A histidine sits midway along a helix of a phage terminase from Klebsiella, between a phenylalanine and a lysine. This stretch, perhaps part of a single domain of the protein, is the target of an antibody Fv.

Target: MLTPAQRHFQKVMAERRGISDERDAETRTAHEQILFRLHMHKSSLSQIQSRQAKAAVKASILPEFQGWIDGTIEGDSGRADPVITTLMVWAVDCSDYALALRIGRYVVKHGLRHAG

Starting design: VH: DVQLQESGPSLVKPSQTLSLTCSVTGDPSKIDELSWIRKFPGNRLEYMGYVGKDGFALYNPSLKSRISITRDTSKNQYYLDLNSVTTEDTATYYCANANLYYWGQGTLVTVSA VL: DIVLTQSPATLSVTPGNSVSLSCRASQSVGSSLHWYQQKSHESPRLLIKYAKLLNSGIPSRFSGSGSGTDFTLSINSVETEDFGMYFCQQARSFPMTFGGGTKLEIK

The predicted pose of the binder on its target:
């Protein structure tokens, strides 16, 4: 579970990444850390056979990314981000349709594609 | 079950590129991302980086200018290239899955003139 | 990078006695701390996941505790096959890092 400070930091970095260039080391490092966490969760999920069990785990994971989701959507930059598109898919998979629609509107608005 | 096996040269000269292969057998669907780790003489372990199934990689900043981790999707093989090696790169090299639950047996690489 | 400091560096024990191994992190890793055993000429073997969760196939004499920065691996009634190196590893922040290890040896 993220602390309020960690969630706020996530949000600020996601918003700032949307308007920063590639030379901003702090936002690049923050993106690398959030992508690392996503990839660790993907690895853990691959060990689970049941779709229903996977869905429950995805529901427990999504709160870890709430600051990133909020900052990305509120920053509204449309910058390509495999994290946000993966999280949209996970929200659908765990039947969190309110979250899925919120992310989905952002993704459709900016024409983003999930790489898979 | 999944098995990981490292292969490559056991001796590399300074300034050359160290190239290793990790082969995945058994149930390769259990390997989503592949990591490389090395163990130096004196038992110090260093996480080197990983590559995902889509080819995206992250590298330990200590190695970022010298390291490349790649995959061949058709062969279930993963590769480590470490450029411009010195004797300080002498280590046992392991591949492992992203969360380090499954490890290969390791391969000792000695860098010596 | 998060530095993991393990103590003691070497621990000598008579089989049948119990031991505790310490791992301290330079900043909080939450529960993202794992323990490995490595015997001579073998690859690391995962013992404990997420500070406290016993990995499948690991004897119940192994247990883990702690969170944040201070972690302990306990071995109740050490057996002769338990001698070797023990490493903690954090998965909270990239790059993942390992402790320097504790060598468990026969007294």
């Amino acid at each position: 579970m993220l602390t309020p400070a960690q969630r706020h930091f996530q949000k600020v970095m996601a918003e700032r990444r949307g308007i920063s260039d590639e030379r901003d080391a702090e936002t690049r490092t923050a993106h690398e850390q959030i992508l690392f966490r996503l990839h660790m969760h993907k690895s853990s999920l691959s060990q689970i056979q049941s779709r229903q069990a996977k869905a429950a785990v995805k529901a427990s994971i999504l709160p870890e990314f709430q600051g990133w989701i909020d900052g990305t959507i509120e920053g509204d930059s449309g910058r390509a981000d495999p994290v946000i598109t993966t999280l949209m898919v996970w929200a659908v998979d765990c039947s969190d349709y309110a979250l899925a629609l919120r992310i989905g509107r952002y993704v459709v608005k900016h024409g983003l594609r999930h790489a898979g | 079950d999944v098995q990981l096996q490292e292969s490559g040269p056991s001796l590399v000269k300074p300034s050359q590129t160290l190239s290793l292969t990790c082969s995945v057998t058994g149930d390769p669907s259990k390997i989503d991302e592949l990591s490389w780790i090395r163990k130096f003489p004196g038992n110090r372990l260093e996480y080197m980086g990983y590559v995902g199934k889509d080819g995206f990689a992250l590298y330990n900043p200590s190695l970022k200018s010298r390291i490349s981790i790649t995959r061949d999707t058709s062969k279930n093989q993963y590769y480590l290239d470490l450029n411009s090696v010195t004797t300080e790169d002498t280590a046992t090299y392991y591949c492992a899955n992203a969360n380090l639950y499954y490890w290969g047996q390791g391969t000792l690489v000695t860098v010596s003139a | 990078d998060i530095v993991l400091t393990q103590s003691p560096a070497t621990l000598s024990v008579t089989p049948g006695n119990s031991v505790s191994l310490s791992c301290r992190a330079s900043q909080s890793v939450g529960s993202s701390l794992h323990w490995y055993q490595q015997k001579s000429h073998e690859s690391p073997r995962l013992l404990i996941k997420y500070a406290k969760l016993l990995n499948s196939g690991i004897p119940s004499r192994f247990s883990g505790s702690g969170s944040g920065t201070d972690f302990t691996l306990s071995i109740n009634s050490v057996e002769t096959e338990d001698f070797g190196m023990y490493f903690c590893q954090q998965a909270r922040s990239f790059p993942m890092t390992f402790g320097g290890g504790t060598k468990l040896e026969i007294k």

The structures and binding changes described here are all computed, and none is confirmed by measurement. Numbering is sequential along each chain. At the outset, the histidine, target His39, hydrogen-bonds to heavy-chain Glu33 and Tyr50.

## Mutant 1

Heavy-chain F56E/L58V and light-chain S93L alter Phe56, which rests on target Leu35, Leu58, which meets target Glu32 and Phe36, and the peripheral Ser93. Adding them should make binding no different, and the starting design remains the current lead. Glu56 and Val58 lose their hold, while Leu93 stays marginal. The lost contacts may be worth little here.

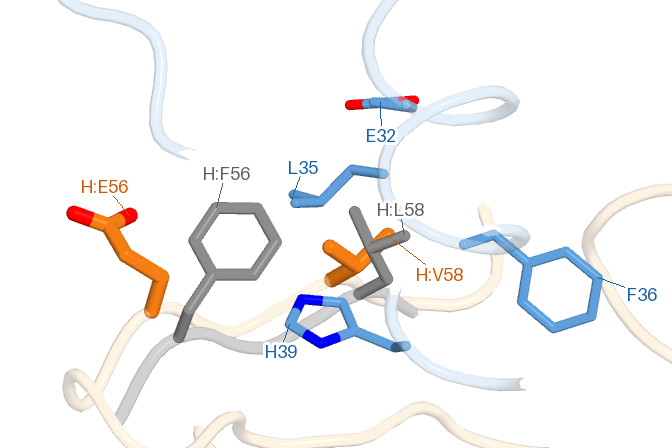
Heavy-chain F56E/L58V near target Glu32, Leu35 and Phe36, with old side chains gray, new ones orange and target residues blue. Throughout, dashed lines are the polar contacts of just the one model drawn; some don't hold up in repeat predictions, and the text doesn't count them.

## Mutant 2

Heavy-chain Y102R and light-chain F94R replace aromatics: Tyr102 hydrogen-bonds to target Gln47, and Phe94 lies against target Phe36. The pair is predicted to weaken the interaction and is dropped. No reliable pose emerges, so contacts cannot explain the loss, though a charge would plausibly be unwelcome beside Phe36.

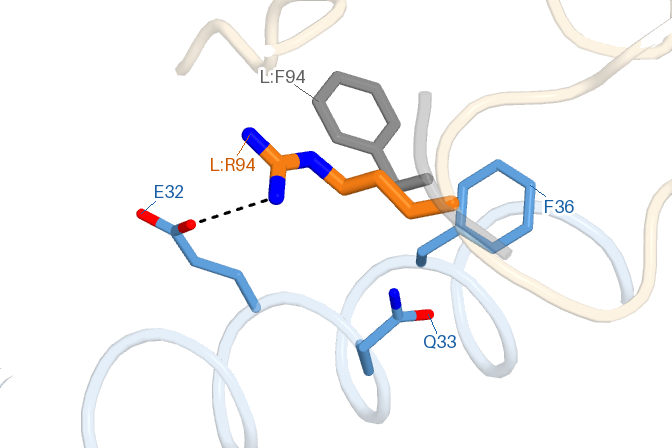
Light-chain F94R near target Gln33 and Phe36.

## Mutant 3

Heavy-chain N99D/Y102R comes with light-chain R92N/S93D. Asn99 touches target Ser43, Tyr102 bonds to Gln47, Arg92 sits near the like-charged target Arg37, and Ser93 is marginal. The computed verdict is inconsequential, and the lead stands. Asp99 hydrogen-bonds to Ser43 and Gln47, perhaps compensating for Arg102, which loses contact. The light-chain replacements only skim the surface.

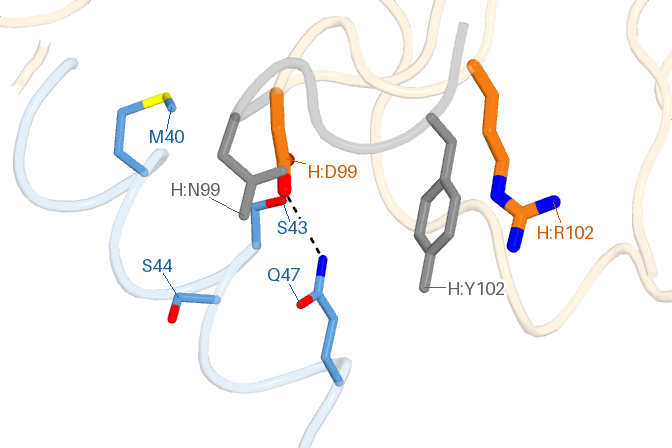
Heavy-chain N99D/Y102R near target Ser43 and Gln47.

## Mutant 4

Heavy-chain D32F and light-chain A91I/F94I change Asp32, which grazes target Lys42 and Ser46, Ala91, which grazes target Phe36, and Phe94, which leans on it. Predicted affinity is maintained, and the lead is unchanged. In a shifted pose, Phe32 finds no partner, Ile91 reaches target His41, and Ile94 meets Gln33 and Phe36. An aliphatic side chain can apparently stand in for the ring at 94.

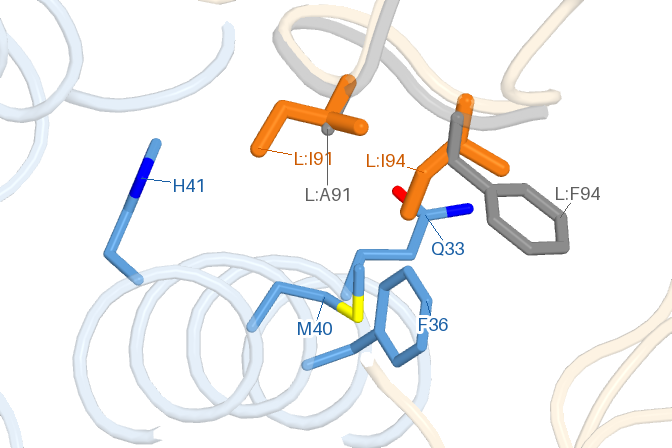
Light-chain A91I/F94I near target Gln33, Phe36 and His41, with the old binder overlaid on the new pose.

## Mutant 5

Heavy-chain E33I/Y101N removes Glu33, a hydrogen-bond partner of target His39, and Tyr101, which has no lasting contact. Applied to the current lead, it favors binding in the model and is carried forward. Ile33 lies against His39, while Asn101 remains free. Heavy-chain Asp54 now bonds to the histidine, heavy-chain Asp32 meets target Ser43, and light-chain Ser93 bonds to target Gln33. Burying isoleucine probably costs less than stripping water from a carboxylate, although neither replacement is tested alone.

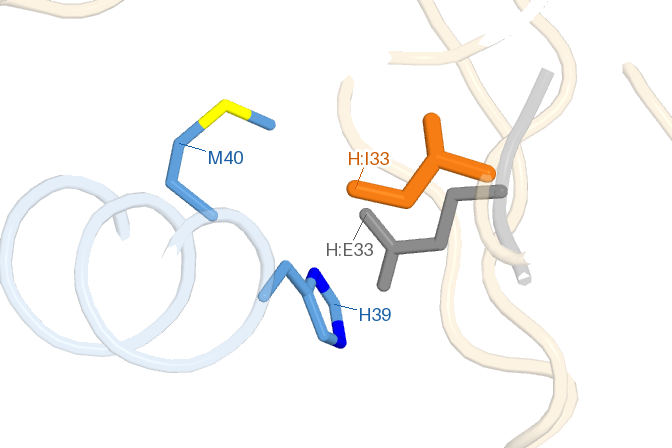
Heavy-chain E33I beside target His39 and Met40.

## Mutant 6

Heavy-chain Y50Q/A98T changes Tyr50, which contacts target Phe36 and His39 and hydrogen-bonds to the latter, and Ala98, which brushes target Ser43. Adding the pair should make binding weaker, so it is set aside. The Fv docks differently, with Gln50 retaining only Phe36 and Thr98 reaching His39 and Met40. Glutamine seems unable to do the work of both ring and hydroxyl.

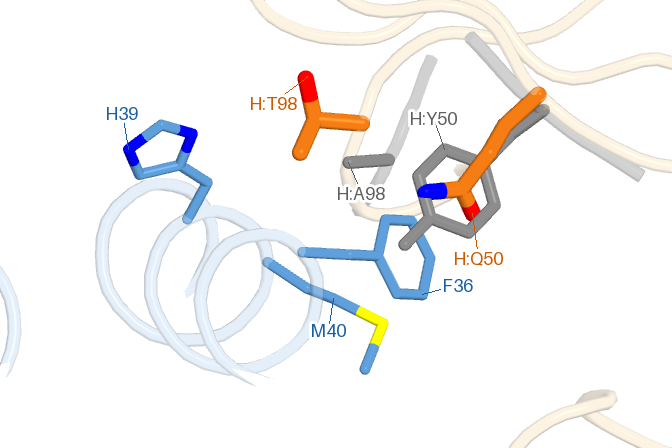
Heavy-chain Y50Q/A98T near target Phe36, His39 and Met40, with the old binder overlaid on the new pose.

## Mutant 7

Heavy-chain I33P/Y50T replaces Ile33 and Tyr50, both in contact with target His39. The interaction is predicted to weaken greatly, and the mutant is discarded. The model cannot place it with confidence, so any reason is conjecture: threonine lacks tyrosine's reach, and proline may distort the loop.

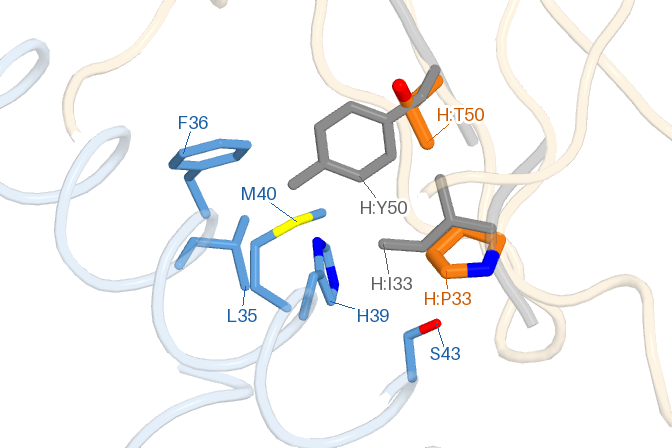
Heavy-chain I33P/Y50T near target Phe36 and His39, with the mutant overlaid on the earlier pose.

## Mutant 8

Heavy-chain D32G/Y50G joins light-chain R92K/S93Y. Asp32 bonds to the backbone of target Ser43, Tyr50 spans Phe36 and His39, Arg92 neighbors Arg37, and Ser93 bonds to Gln33. The computed verdict is detrimental, and the lead is kept. The glycines make little or no contact, and in a different pose Lys92 and Tyr93 reach the target's amino terminus. These new contacts apparently cannot repay the loss along the helix.

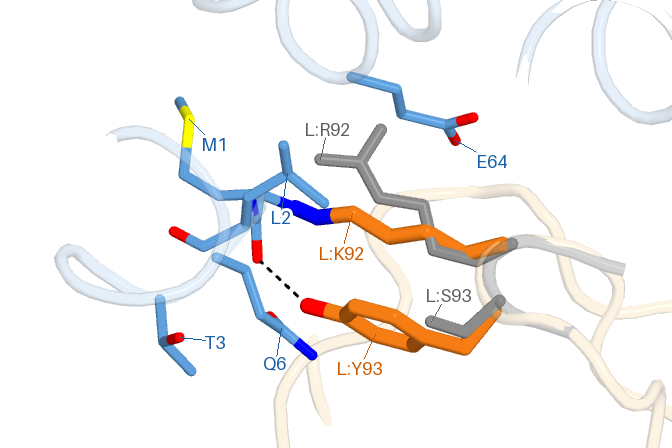
Light-chain R92K/S93Y near target Met1, Leu2, Gln6 and Glu64, with the old binder overlaid on the new pose.

## Mutant 9

Light-chain Y50N/F94I alters Tyr50, at the fringe near target Ser44, and Phe94, which touches target Phe36 and bonds through its backbone to Gln33. Modelled affinity holds level, and the pair is not adopted. Asn50 is unengaged, while Ile94 keeps both contacts and adds target Glu32. Light-chain Arg92 gains a salt bridge to target Glu64, but Ser93 loses its hydrogen bond, so the changes may cancel.

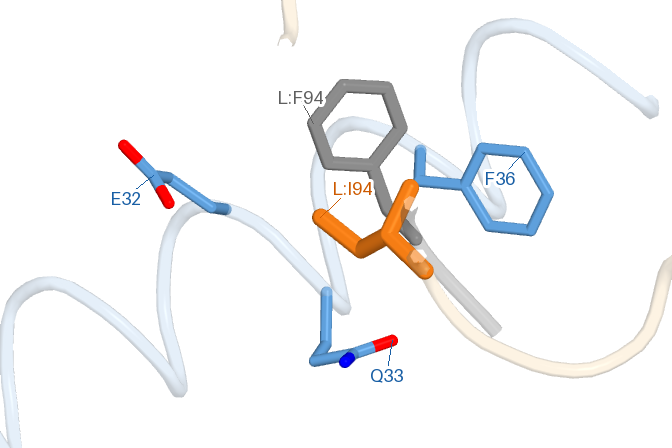
Light-chain F94I near target Glu32, Gln33 and Phe36.

## Mutant 10

Heavy-chain D54T/L58V accompanies light-chain F94W. Asp54 bonds to target His39 and pairs with Lys42, Leu58 covers target Glu32, Leu35 and Phe36, and Phe94 also meets Phe36. The combination is binding-neutral in the prediction, leaving the lead in place. In a new pose, Thr54 bonds to target Glu32, Val58 meets Gln33, and Trp94 stays on Phe36. One set of contacts seems to be traded for a comparable one.

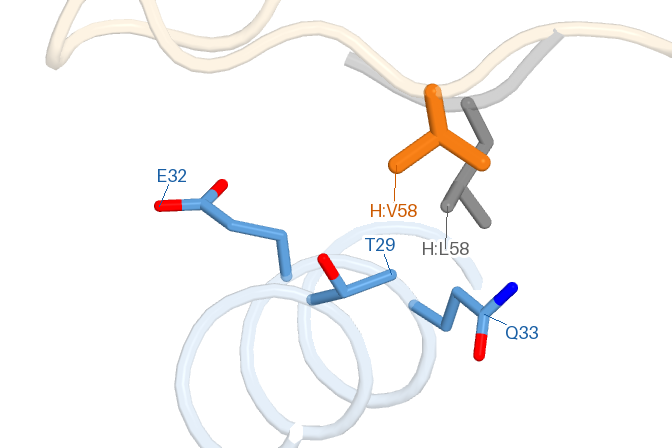
Heavy-chain L58V near target Thr29, Glu32 and Gln33, with the old binder overlaid on the new pose.

## Mutant 11

Heavy-chain I33E/F56W/L58N changes Ile33 on target His39, Phe56 on target Pro82, and Leu58 on target Glu32, Leu35 and Phe36. Adding these should loosen binding, and they are dropped. Trp56 and Asn58 lose contact as the pose shifts. Glu33 bonds to His39 again, but heavy-chain Tyr50 and Asp54 no longer do. The glutamate may compete with them, and lost nonpolar packing probably adds to the cost.

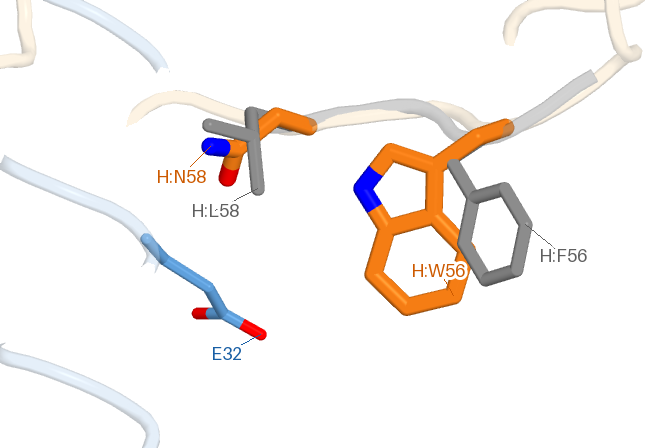
Heavy-chain F56W/L58N near target Glu32, with the old binder overlaid on the new pose.

## Mutant 12

Heavy-chain D32E/D54T/L58W comes with light-chain Y50N. Asp32 holds target Ser43, Asp54 holds His39 and Lys42, Leu58 covers the patch around Phe36, and light-chain Tyr50 skims Ser44. The set weakens the modelled interaction and is not retained. In a different pose, the new Glu32 touches His39, while the other replacements make glancing contact at most. Because D54T and Y50N each appear in a neutral mutant, suspicion falls on the longer acid or the bulky tryptophan.

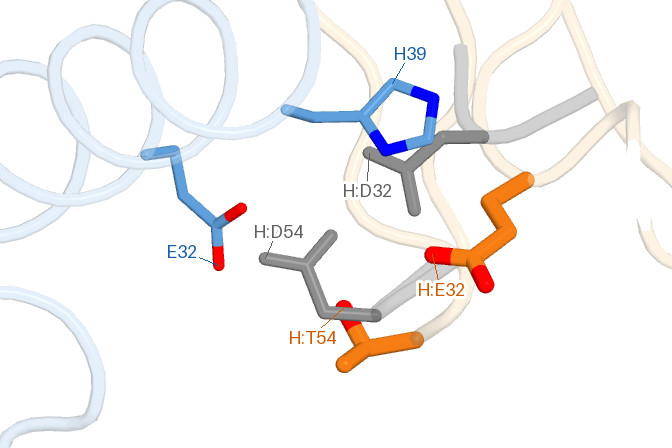
Heavy-chain D32E/D54T near target Glu32 and His39, with the old binder overlaid on the new pose.

## Mutant 13

Heavy-chain F56Y and light-chain S93Y replace Phe56, which rests on target Pro82, and Ser93, which bonds to target Gln33. The computed verdict is beneficial, and this mutant becomes the current lead. Tyr56 spans Leu35 as well as Pro82, whereas Tyr93 only brushes Gln33 and Phe36. The wider nonpolar contact may explain the gain, though the two tyrosines' effects cannot be separated.

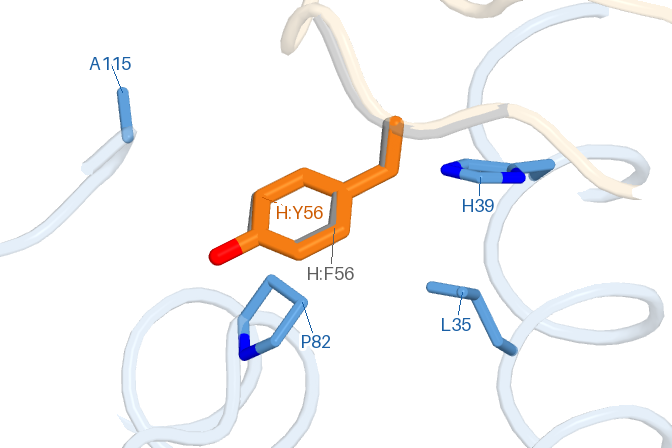
Heavy-chain F56Y near target Leu35 and Pro82.

## Mutant 14

Heavy-chain D32I/K53D and light-chain M96I change Asp32 on target Ser43, the unengaged Lys53, and Met96 on target Phe36. Predicted affinity increases, and all three are carried forward. Ile32 lies along target Lys42, Ser43 and Ser46, Asp53 forms a salt bridge with Lys42, and Ile96 keeps Phe36. The lysine thus appears to be recognized in two ways, by packing against its hydrocarbon stem and by charge at its tip.

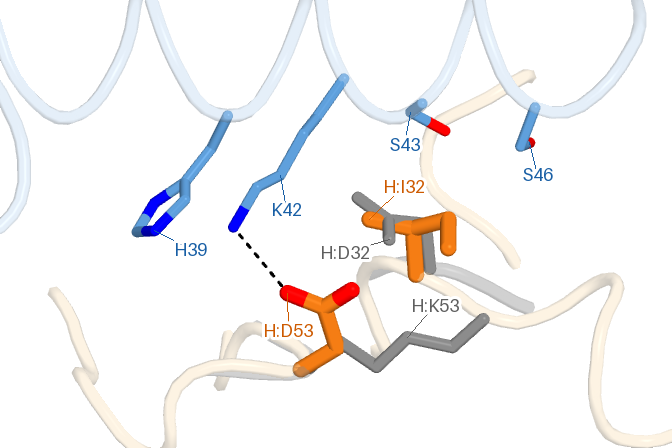
Heavy-chain D32I/K53D near target Lys42, Ser43 and Ser46.

## Mutant 15

Heavy-chain G52A/A98L joins light-chain A91G/R92L. Gly52 has no stable contact, Ala98 grazes target Met40, Ala91 grazes Phe36 and Arg37, and Arg92 lies near that same arginine. Applied to the current lead, the set is expected to favor binding and is adopted. Ala52 touches target His39, Leu98 covers His39, Met40 and Ser43, and heavy-chain Asn99 gains bonds to target Ser44 and Gln47. Gly91 and Leu92 remain peripheral. Fuller packing around the histidine and relief of charge repulsion probably both contribute.

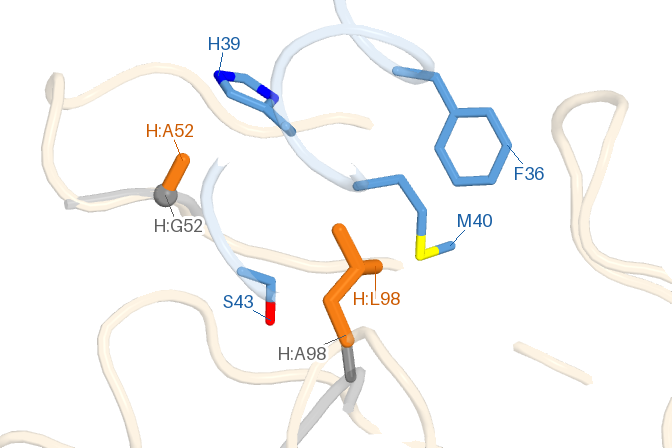
Heavy-chain G52A/A98L near target His39, Met40 and Ser43.

## Mutant 16

Heavy-chain N101D and light-chain Y50F alter Asn101, by now hydrogen-bonded to target Gln47, and Tyr50, which skims target Ser44. Adding them should leave binding much the same, and the lead stands. Neither new residue holds the target, and heavy-chain Asn99 also loses Gln47, while the backbone of light-chain Gly91 bonds to target Arg37. The bonds to Gln47 seem exchangeable.

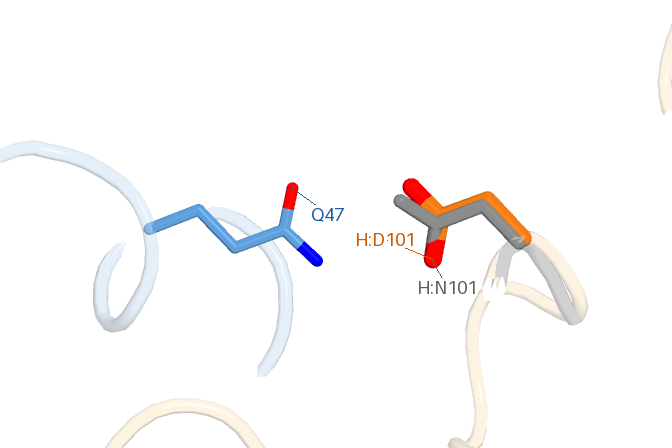
Heavy-chain N101D near target Gln47.

## Mutant 17

Heavy-chain Y50T/D53Q/N101A removes Tyr50 from target Phe36 and His39, Asp53 from Lys42, and Asn101 from Gln47. The interaction is predicted to weaken greatly, and the mutant is set aside. None of the new residues keeps a stable contact, and heavy-chain Tyr56 leaves target Pro82. Since losing the Gln47 bond is tolerated in mutant 16, the missing tyrosine and salt bridge are the likelier causes.

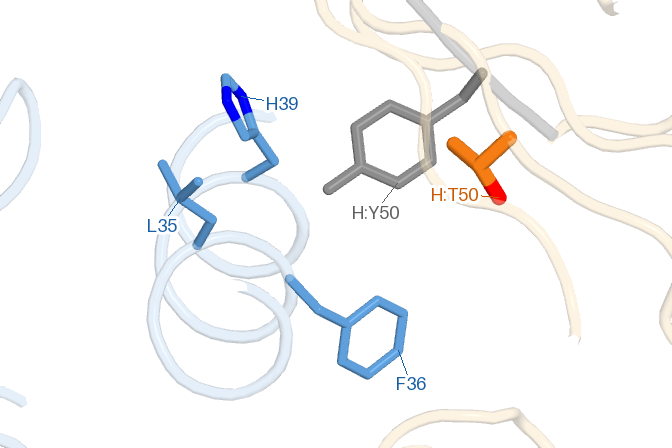
Heavy-chain Y50T near target Leu35, Phe36 and His39.

## What the target asks of a binder

The best design is mutant 15, which is predicted to bind far better than the start, with a confidently modelled interface. It carries heavy-chain D32I/E33I/G52A/K53D/F56Y/A98L/Y101N and light-chain A91G/R92L/S93Y/M96I.

Final design: VH: DVQLQESGPSLVKPSQTLSLTCSVTGDPSKIIILSWIRKFPGNRLEYMGYVADDGYALYNPSLKSRISITRDTSKNQYYLDLNSVTTEDTATYYCANLNLNYWGQGTLVTVSA VL: DIVLTQSPATLSVTPGNSVSLSCRASQSVGSSLHWYQQKSHESPRLLIKYAKLLNSGIPSRFSGSGSGTDFTLSINSVETEDFGMYFCQQGLYFPITFGGGTKLEIK

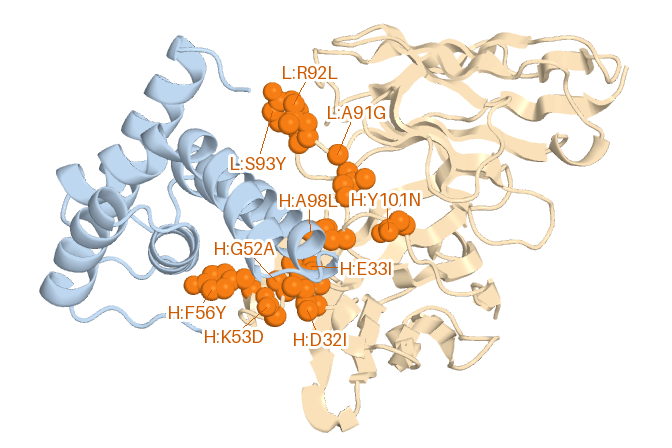
The final complex, with the target pale blue, the binder pale orange and side chains that differ from the start as orange spheres.

The predictions favor enclosing target His39 with nonpolar heavy-chain residues, Ile33, Ala52 and Leu98, while Tyr50 and Asp54 supply hydrogen bonds. Target Lys42 suits acids at heavy-chain 53 and 54, with isoleucine alongside at 32. Target Phe36 calls for hydrophobic partners at heavy-chain 58 and light-chain 94 and 96, and position 94 accommodates phenylalanine, isoleucine or tryptophan. Heavy-chain Tyr56 covers target Leu35 and Pro82, while a small polar residue at heavy-chain 99 serves the target's serines and Gln47.

Above all, the predictions favor keeping heavy-chain Tyr50, since every mutant lacking it fares worse. They also argue against glutamate or proline at heavy-chain 33, asparagine or tryptophan at heavy-chain 58, and arginine at light-chain 94. Every replacement is tested in company, so these preferences remain inferences.